Target: a phosphopantetheine-binding protein from Streptomycetaceae, in a sequence that may be one domain of it: MDATPSSTPDPTAPGADGGPAGSREETLCALFAEVLGVPHVGPHDDFFALGGHSLSAIRLLVRIRGVLGAEPPIKDVFEHPTPAALARRLGAEAGEGDRRAALTPMARPERPCGM

Starting binder, a minibinder of 65 residues: GKSLEEMVDEAAERLAKAPDGERRKVFEEIKEAFEEAIRNEPNESEKKLYREVLELFEEIVKEKS

Backbone model:
Amino acid sequence: MDATPSSTPDPTAPGADGGPAGSREETLCALFAEVLGVPHVGPHDDFFALGGHSLSAIRLLVRIRGVLGAEPPIKDVFEHPTPAALARRLGAEAGEGDRRAALTPMARPERPCGM
Amino acid sequence: GKSLEEMVDEAAERLAKAPDGERRKVFEEIKEAFEEAIRNEPNESEKKLYREVLELFEEIVKEKS
């Protein structure tokens, strides 16, 4: 075993780190799977690579609010579309000043529809 | 009736399937359903959630219109 065993998600890893970020990460994986209609989502799976799109992201946000009580902006889903990244942002937003709130428009609007 | 999650799921599916020329019309139907739910909802927090969701849908439709 290595000296720092964490992260690598073998199936059924009974990790000993029950920290808040880990719990949120597990919750987000479940929400991703539910919204996408797939049986399992890993912590580094991209929401959009698994078939998500802007409208599905709204479904995800609604569930995040209901389950975790957090209100991430929709752009966080576009910029950090994995359960691990979102869990980190939710855990790090204990305060406010979450950055300079500079509006960056979404990526180029050209794909008429993912599916 | 229908829960917010069911309304959101249905709205997202209809908008995703809508042809380019009909996305606005589909959104208008979704908006009408949400507004009716808001009118019948006595809880202020739920009304706020319904409104925020509707605004997100509108932003997506408007951005690509």

Every structure and every outcome described here was computed, not measured at the bench, so each verdict on binding is a prediction.

The first mutant carried Val53→Leu and Lys64→Ala, and the prediction put it level with the starting design, which stayed on as the working design. Val53, in the binder's third helix, only grazed the target's Ile58 and Val62; Leu53 settled more firmly against Val62. Lys64, in the loop at the binder's end, had no lasting contact with the target, and neither did Ala64. One nonpolar side chain had replaced another, which probably explains why so little changed.

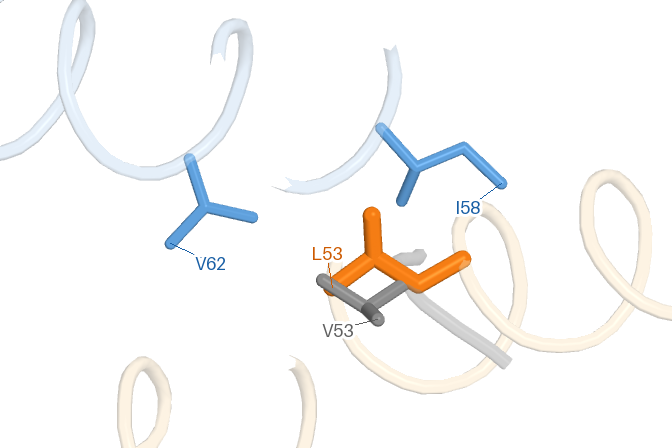
Val53→Leu beside the target's Ile58 and Val62, with the old side chain in gray, the new one in orange and the target's residues in blue. In every panel, a dashed line is a polar contact in that particular model; the description keeps to bonds found in a majority of the models.

Next came Ala12→Gly in the first helix together with Leu56→Met in the third. This mutant came out behind in the prediction, and the working design was kept. Ala12 had rested against the target's Leu55 and Arg59, and Leu56 against its Ile58. The mutant's own placement was too uncertain to read new contacts from. Glycine has no side chain to offer Leu55, which may have contributed, but the two mutations were not tested apart.

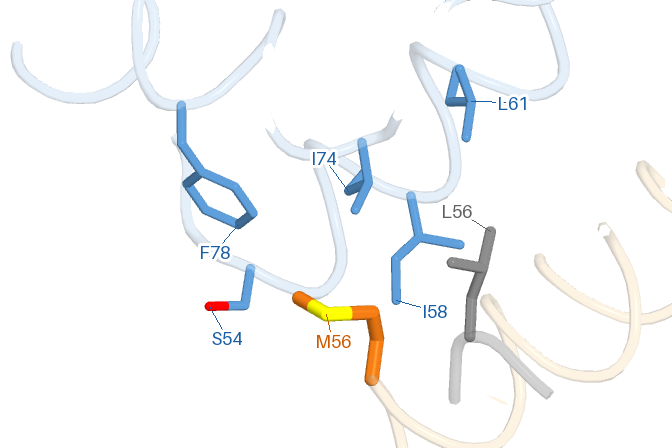
Leu56→Met, shown with the target's Ser54, Ile58, Leu61, Ile74 and Phe78.

Arg23→Phe, in the second helix, was then paired with Lys64→Phe in the end loop. By the model, the mutant was less likely to bind, and it was set aside. Neither original side chain had a steady partner on the target, so no known contact was given up. The mutant's pose could not be trusted either, and the contacts leave the result unexplained. Two exposed, greasy rings in place of two positive charges may simply have suited the binder poorly.

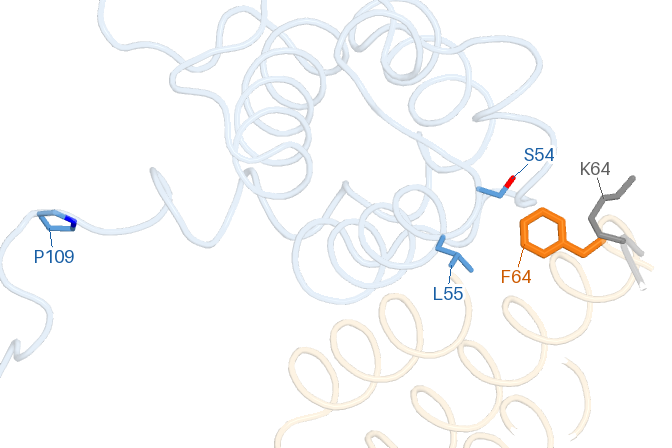
Lys64→Phe, shown with the target's Ser54, Leu55 and Pro109.

The following mutant combined Ala16→His, in the first helix, with Ser45→Arg, in the third. It was expected to enhance affinity and became the working design. Ala16 had made only slight contact with the target's Leu55, whereas His16 lay against the target's His53, in a loop. Ser45 had touched nothing steadily, and Arg45 made only a passing contact with the target's Arg65, which carries the same charge. The larger, aromatic side chain at position 16 is a plausible source of the gain, though the pair was never separated.

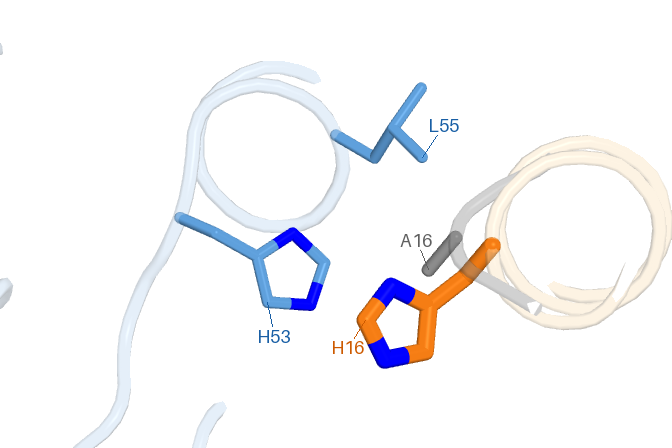
Ala16→His, shown with the target's His53 and Leu55.

Glu46→Ile and Ile60→Val, both in the third helix, were tried together. The mutant came out behind in the prediction, so the working design stood. Glu46 had been only lightly in touch with the target's Arg65, while Ile60 was well packed against Ser54, Leu55 and Ile58. No reliable pose was obtained for the replacements. Valine is smaller than isoleucine and may have filled that nonpolar site less well, but the loss of an acid near Arg65 could have mattered too.

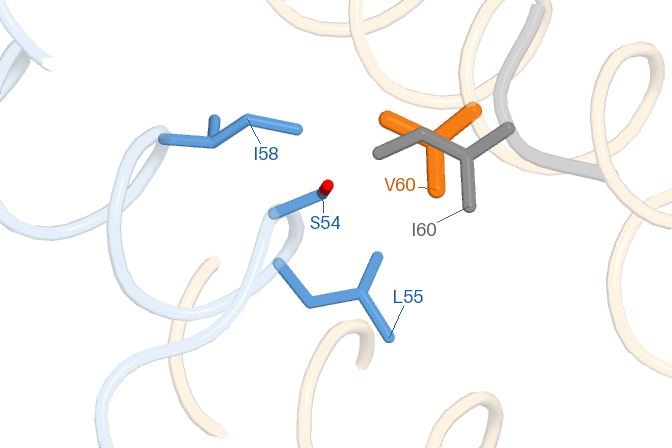
Ile60→Val, shown with the target's Ser54, Leu55 and Ile58.

In the first helix, Glu5→Gln and Val8→Gln were introduced as a pair. The model judged this mutant much less likely to bind, and it was dropped. Val8 had nestled among the target's Ile58, Arg59 and Val62; Glu5 had made light contact with Val62 and Arg63. Where the new side chains would sit could not be settled. A polar glutamine is probably a poor replacement for valine beside Ile58 and Val62, though the loss of charge at position 5 came with it.

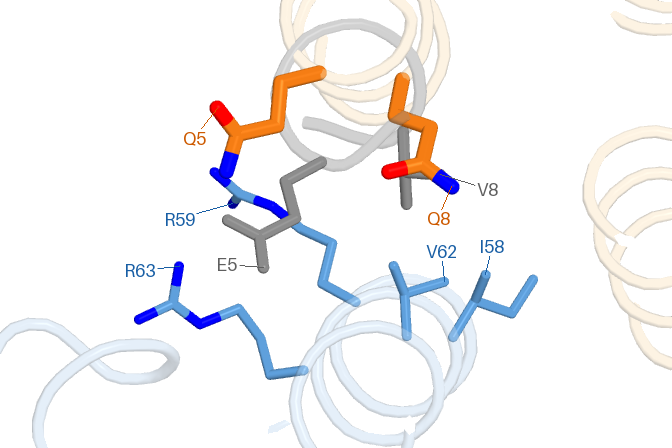
Val8→Gln and Glu5→Gln, shown with the target's Ile58, Arg59, Val62 and Arg63.

Lys25→Arg, in the second helix, was joined with Leu49→Tyr, in the third. This mutant came out far ahead in the prediction and became the working design. Position 25 had no steady contact before or after. Leu49 had packed against the target's Arg65; Tyr49 kept that contact and added one with Glu71, in a loop. The binder's Glu52 also came close to Glu71, a meeting of like charges that would not be expected to help. Tyrosine's aromatic ring and polar hydroxyl probably suit these charged neighbors better than leucine does.

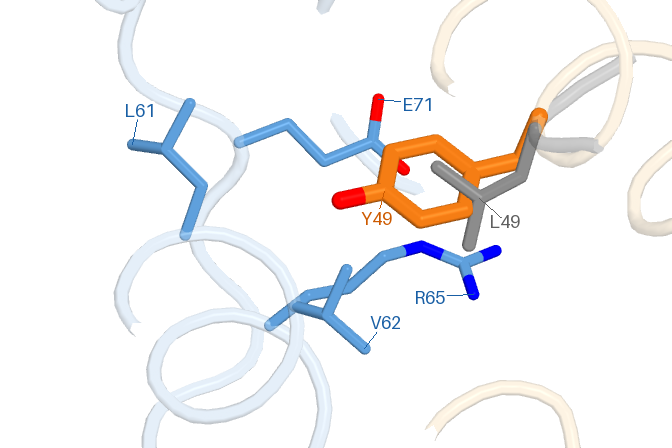
Leu49→Tyr, with the old binder laid onto the new pose and the target's Leu61, Val62, Arg65 and Glu71 drawn.

Val8→Glu was next combined with Asp9→Glu, its neighbor in the first helix. The mutant was expected to reduce affinity severely, and the working design was retained. Val8 had kept its nonpolar packing with Ile58, Arg59 and Val62, while Asp9 packed on Arg59 and formed salt bridges with Arg59 and Arg63 of the target. The mutant gave no dependable pose. Placing a charge where valine had met Ile58 and Val62 is the likelier fault, since Asp9→Glu preserved the negative charge, but its longer side chain may also have counted.

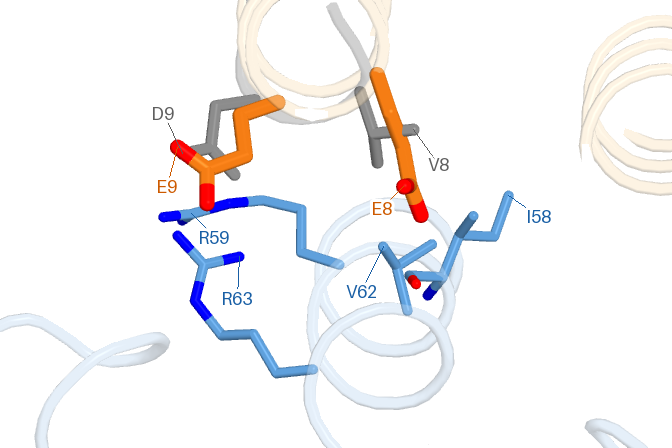
Val8→Glu and Asp9→Glu, with the mutant laid onto the earlier design's pose and the target's Ile58, Arg59, Val62 and Arg63 drawn.

Asp9→Tyr and Ala12→Met, both in the first helix, made up another mutant. By the model it was far less likely to bind, and it was not carried forward. Asp9 had held its salt bridges to the target's Arg59 and Arg63, and Ala12 had fitted against Leu55 and Arg59. The predicted position of the mutant was not firm enough to show what replaced them. Tyrosine cannot supply aspartate's negative charge to the two arginines, a likely part of the loss; the bulkier Met12 may have added to it.

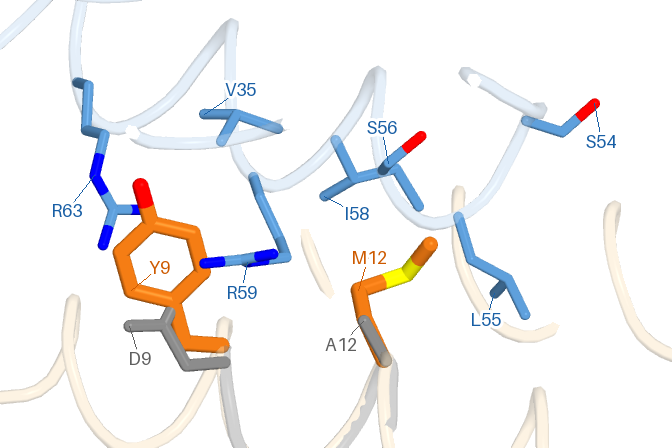
Asp9→Tyr and Ala12→Met, with the mutant laid onto the earlier design's pose, among target residues including Leu55, Ile58, Arg59 and Arg63.

Val8→Pro was tested with Leu15→Asp, again in the first helix. The mutant came out far behind in the prediction, leaving the working design in place. Val8 had its usual partners, Ile58, Arg59 and Val62, and Leu15 packed against the target's Leu55. No interface could be assigned to the mutant with confidence. Proline tends to disrupt a helix, and aspartate brings a charge to nonpolar Leu55, so either mutation could have done the damage.

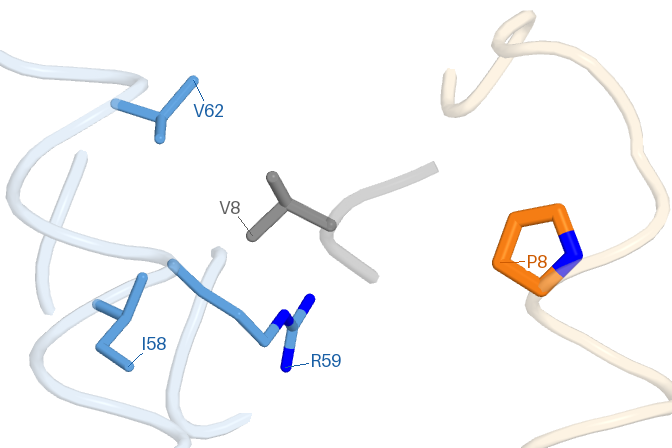
Val8→Pro, with the mutant laid onto the earlier design's pose and the target's Ile58, Arg59 and Val62 drawn.

Leu15→Arg, in the first helix, then accompanied Glu46→Trp, in the third. This mutant was expected to reduce affinity greatly and was passed over. Leu15 had packed on the target's Leu55, and Glu46 now formed a salt bridge with Arg65. The mutant's pose remained unclear. Arginine puts a charge against Leu55, and tryptophan cannot replace the acid facing Arg65; both changes probably cost something, in unknown shares.

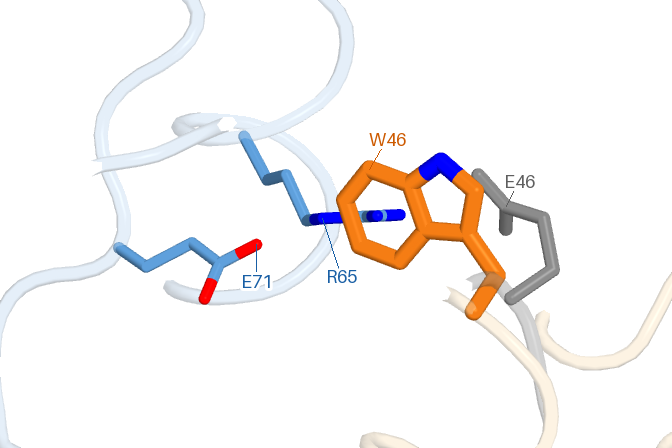
Glu46→Trp, with the mutant laid onto the earlier design's pose and the target's Arg65 and Glu71 drawn.

Two mutations near the binder's end followed, Glu63→Ala in the third helix and Lys64→Asn in the loop. The mutant came out ahead in the prediction and became the working design. Neither position had a steady contact with the target, before or after. The gain therefore has no explanation in the contacts, and it cannot be assigned to one mutation or the other.

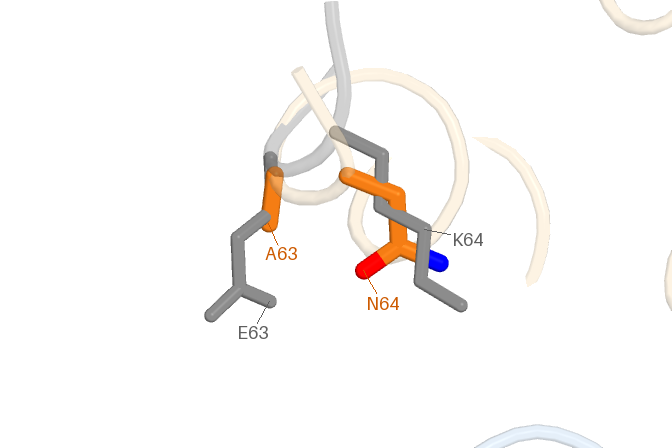
Glu63→Ala and Lys64→Asn, at a spot where no target residue is close enough to be drawn.

Glu35→Leu, in the second helix, was paired with Glu58→Arg, in the third. The model rated this mutant about as likely to bind as the working design, which was left unchanged. None of the four side chains, old or new, made steady contact with the target. That fits the flat result, even though one mutation removed a charge and the other reversed one.

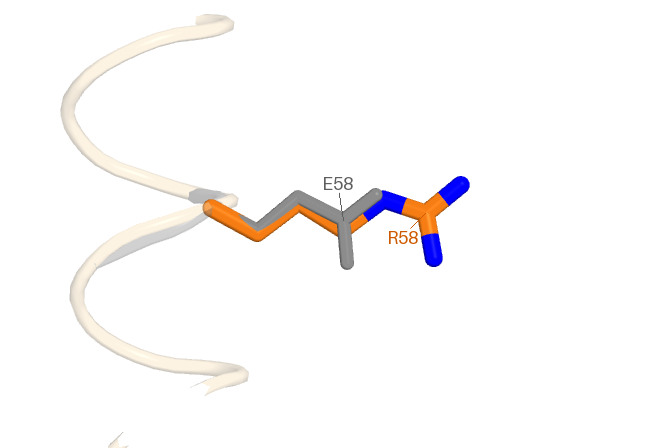
Glu58→Arg, with the old binder laid onto the new pose and no target residue close enough to be drawn.

Tyr49→Asn and Ile60→Met, both in the third helix, came together in the next mutant. It was much less likely to bind, by the model, and was rejected. Tyr49 had packed on the target's Arg65 and Glu71; Asn49 only brushed Arg65. Met60 kept Ser54 and Ile58, lost Leu55 and reached Phe78. Nearby, the salt bridge to Arg65 passed from the binder's Glu46 to its Glu52. The loss of tyrosine's broad aromatic surface is a probable cause, with some doubt left by the change at position 60.

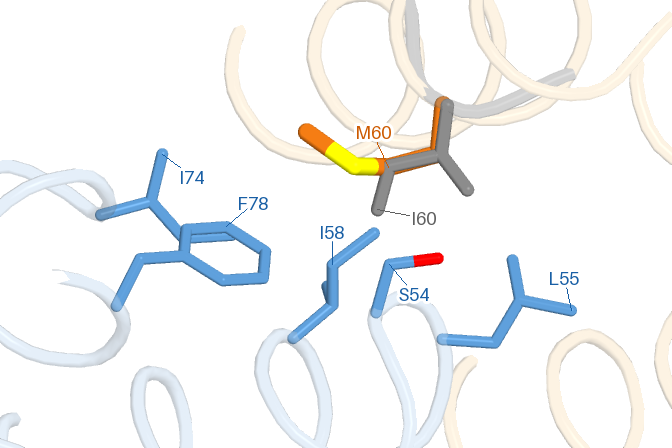
Ile60→Met, with the old binder laid onto the new pose and the target's Ser54, Leu55, Ile58, Ile74 and Phe78 drawn.

Glu46→Arg and Glu52→Tyr altered two acids of the third helix at once. The mutant came out far behind in the prediction, and the working design was kept. Glu46 had formed a salt bridge with the target's Arg65; Arg46 had no steady contact. Tyr52 replaced an acid crowding Glu71 with packing on that residue and a side-chain hydrogen bond to the backbone of Pro72. Ile60 also gained Ile74, but Leu4 lost Val62 and Tyr49 lost Glu71. Swapping an attraction to Arg65 for a like charge probably outweighed the new contacts.

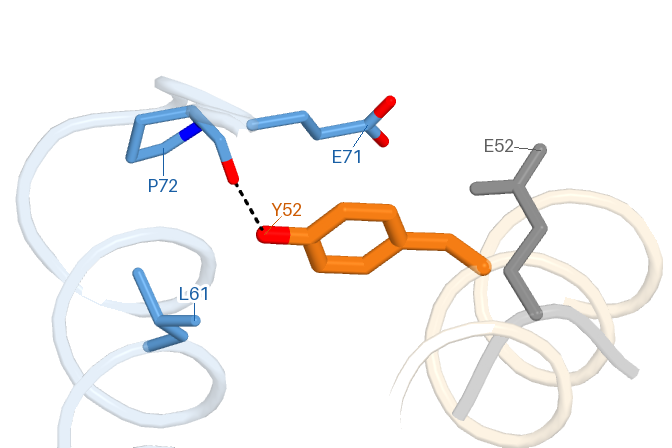
Glu52→Tyr, shown with the target's Leu61, Glu71 and Pro72.

The same two positions were changed again, this time as Glu46→Asp with Glu52→Thr. This mutant was expected to reduce affinity, and it did not displace the working design. Asp46 preserved the salt bridge with the target's Arg65. Thr52 made no steady contact, though it did remove the like charge near Glu71. On those contacts alone a loss would not have been foreseen, and they do not explain it.

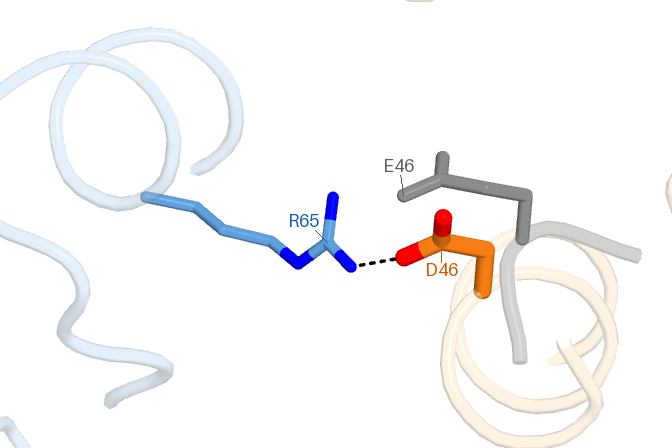
Glu46→Asp, shown with the target's Arg65.

The best design overall was thus the mutant that brought in Glu63→Ala and Lys64→Asn, on top of Ala16→His, Ser45→Arg, Lys25→Arg and Leu49→Tyr. It came out far ahead of the starting design in the prediction, with a confidently modelled interface.

Final binder: GKSLEEMVDEAAERLHKAPDGERRRVFEEIKEAFEEAIRNEPNEREKKYYREVLELFEEIVKANS

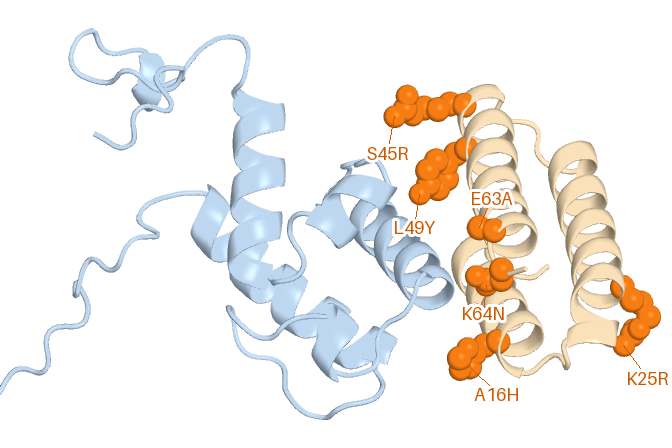
The whole final complex, with the target in pale blue, the binder in pale orange and the side chains that differ from the starting design as orange spheres.

What the predictions favor for this target is a nonpolar core edged with well-placed charge. In the first helix, Val8 and Leu15 face the target's Ile58, Val62 and Leu55, and both call for nonpolar side chains that suit a helix. Glutamine, glutamate and proline at position 8, and aspartate and arginine at 15, all appeared in mutants that fared far worse, though always with a second mutation. Ala12 seems to need a small side chain, since mutants with glycine or methionine there both lost ground. In the third helix, Leu56, Phe57 and Ile60 continue the nonpolar surface; valine and methionine at position 60 each came with a loss, again in company.

Around that core, the target's arginines favor acids. Asp9 pairs with Arg59 and Arg63, and Glu46 with Arg65. Keeping the charge was not enough to protect a mutant, as Asp9→Glu and Glu46→Asp both belonged to losing pairs, so length may matter as well. At position 49 an aromatic side chain that can lie against Arg65 and Glu71 looks best, and histidine at 16, near His53, is promising. Glu52 sits uncomfortably close to Glu71, yet neither replacement tried there, each alongside a change at Glu46, came out ahead.

The predictions advise against polar or charged side chains facing Leu55, Ile58 and Val62, proline within the first helix, and positive charge opposite Arg65 in place of Glu46. Positions away from the target are freer but not irrelevant: changes there were followed by gain, loss or no change, for reasons the contacts do not reveal.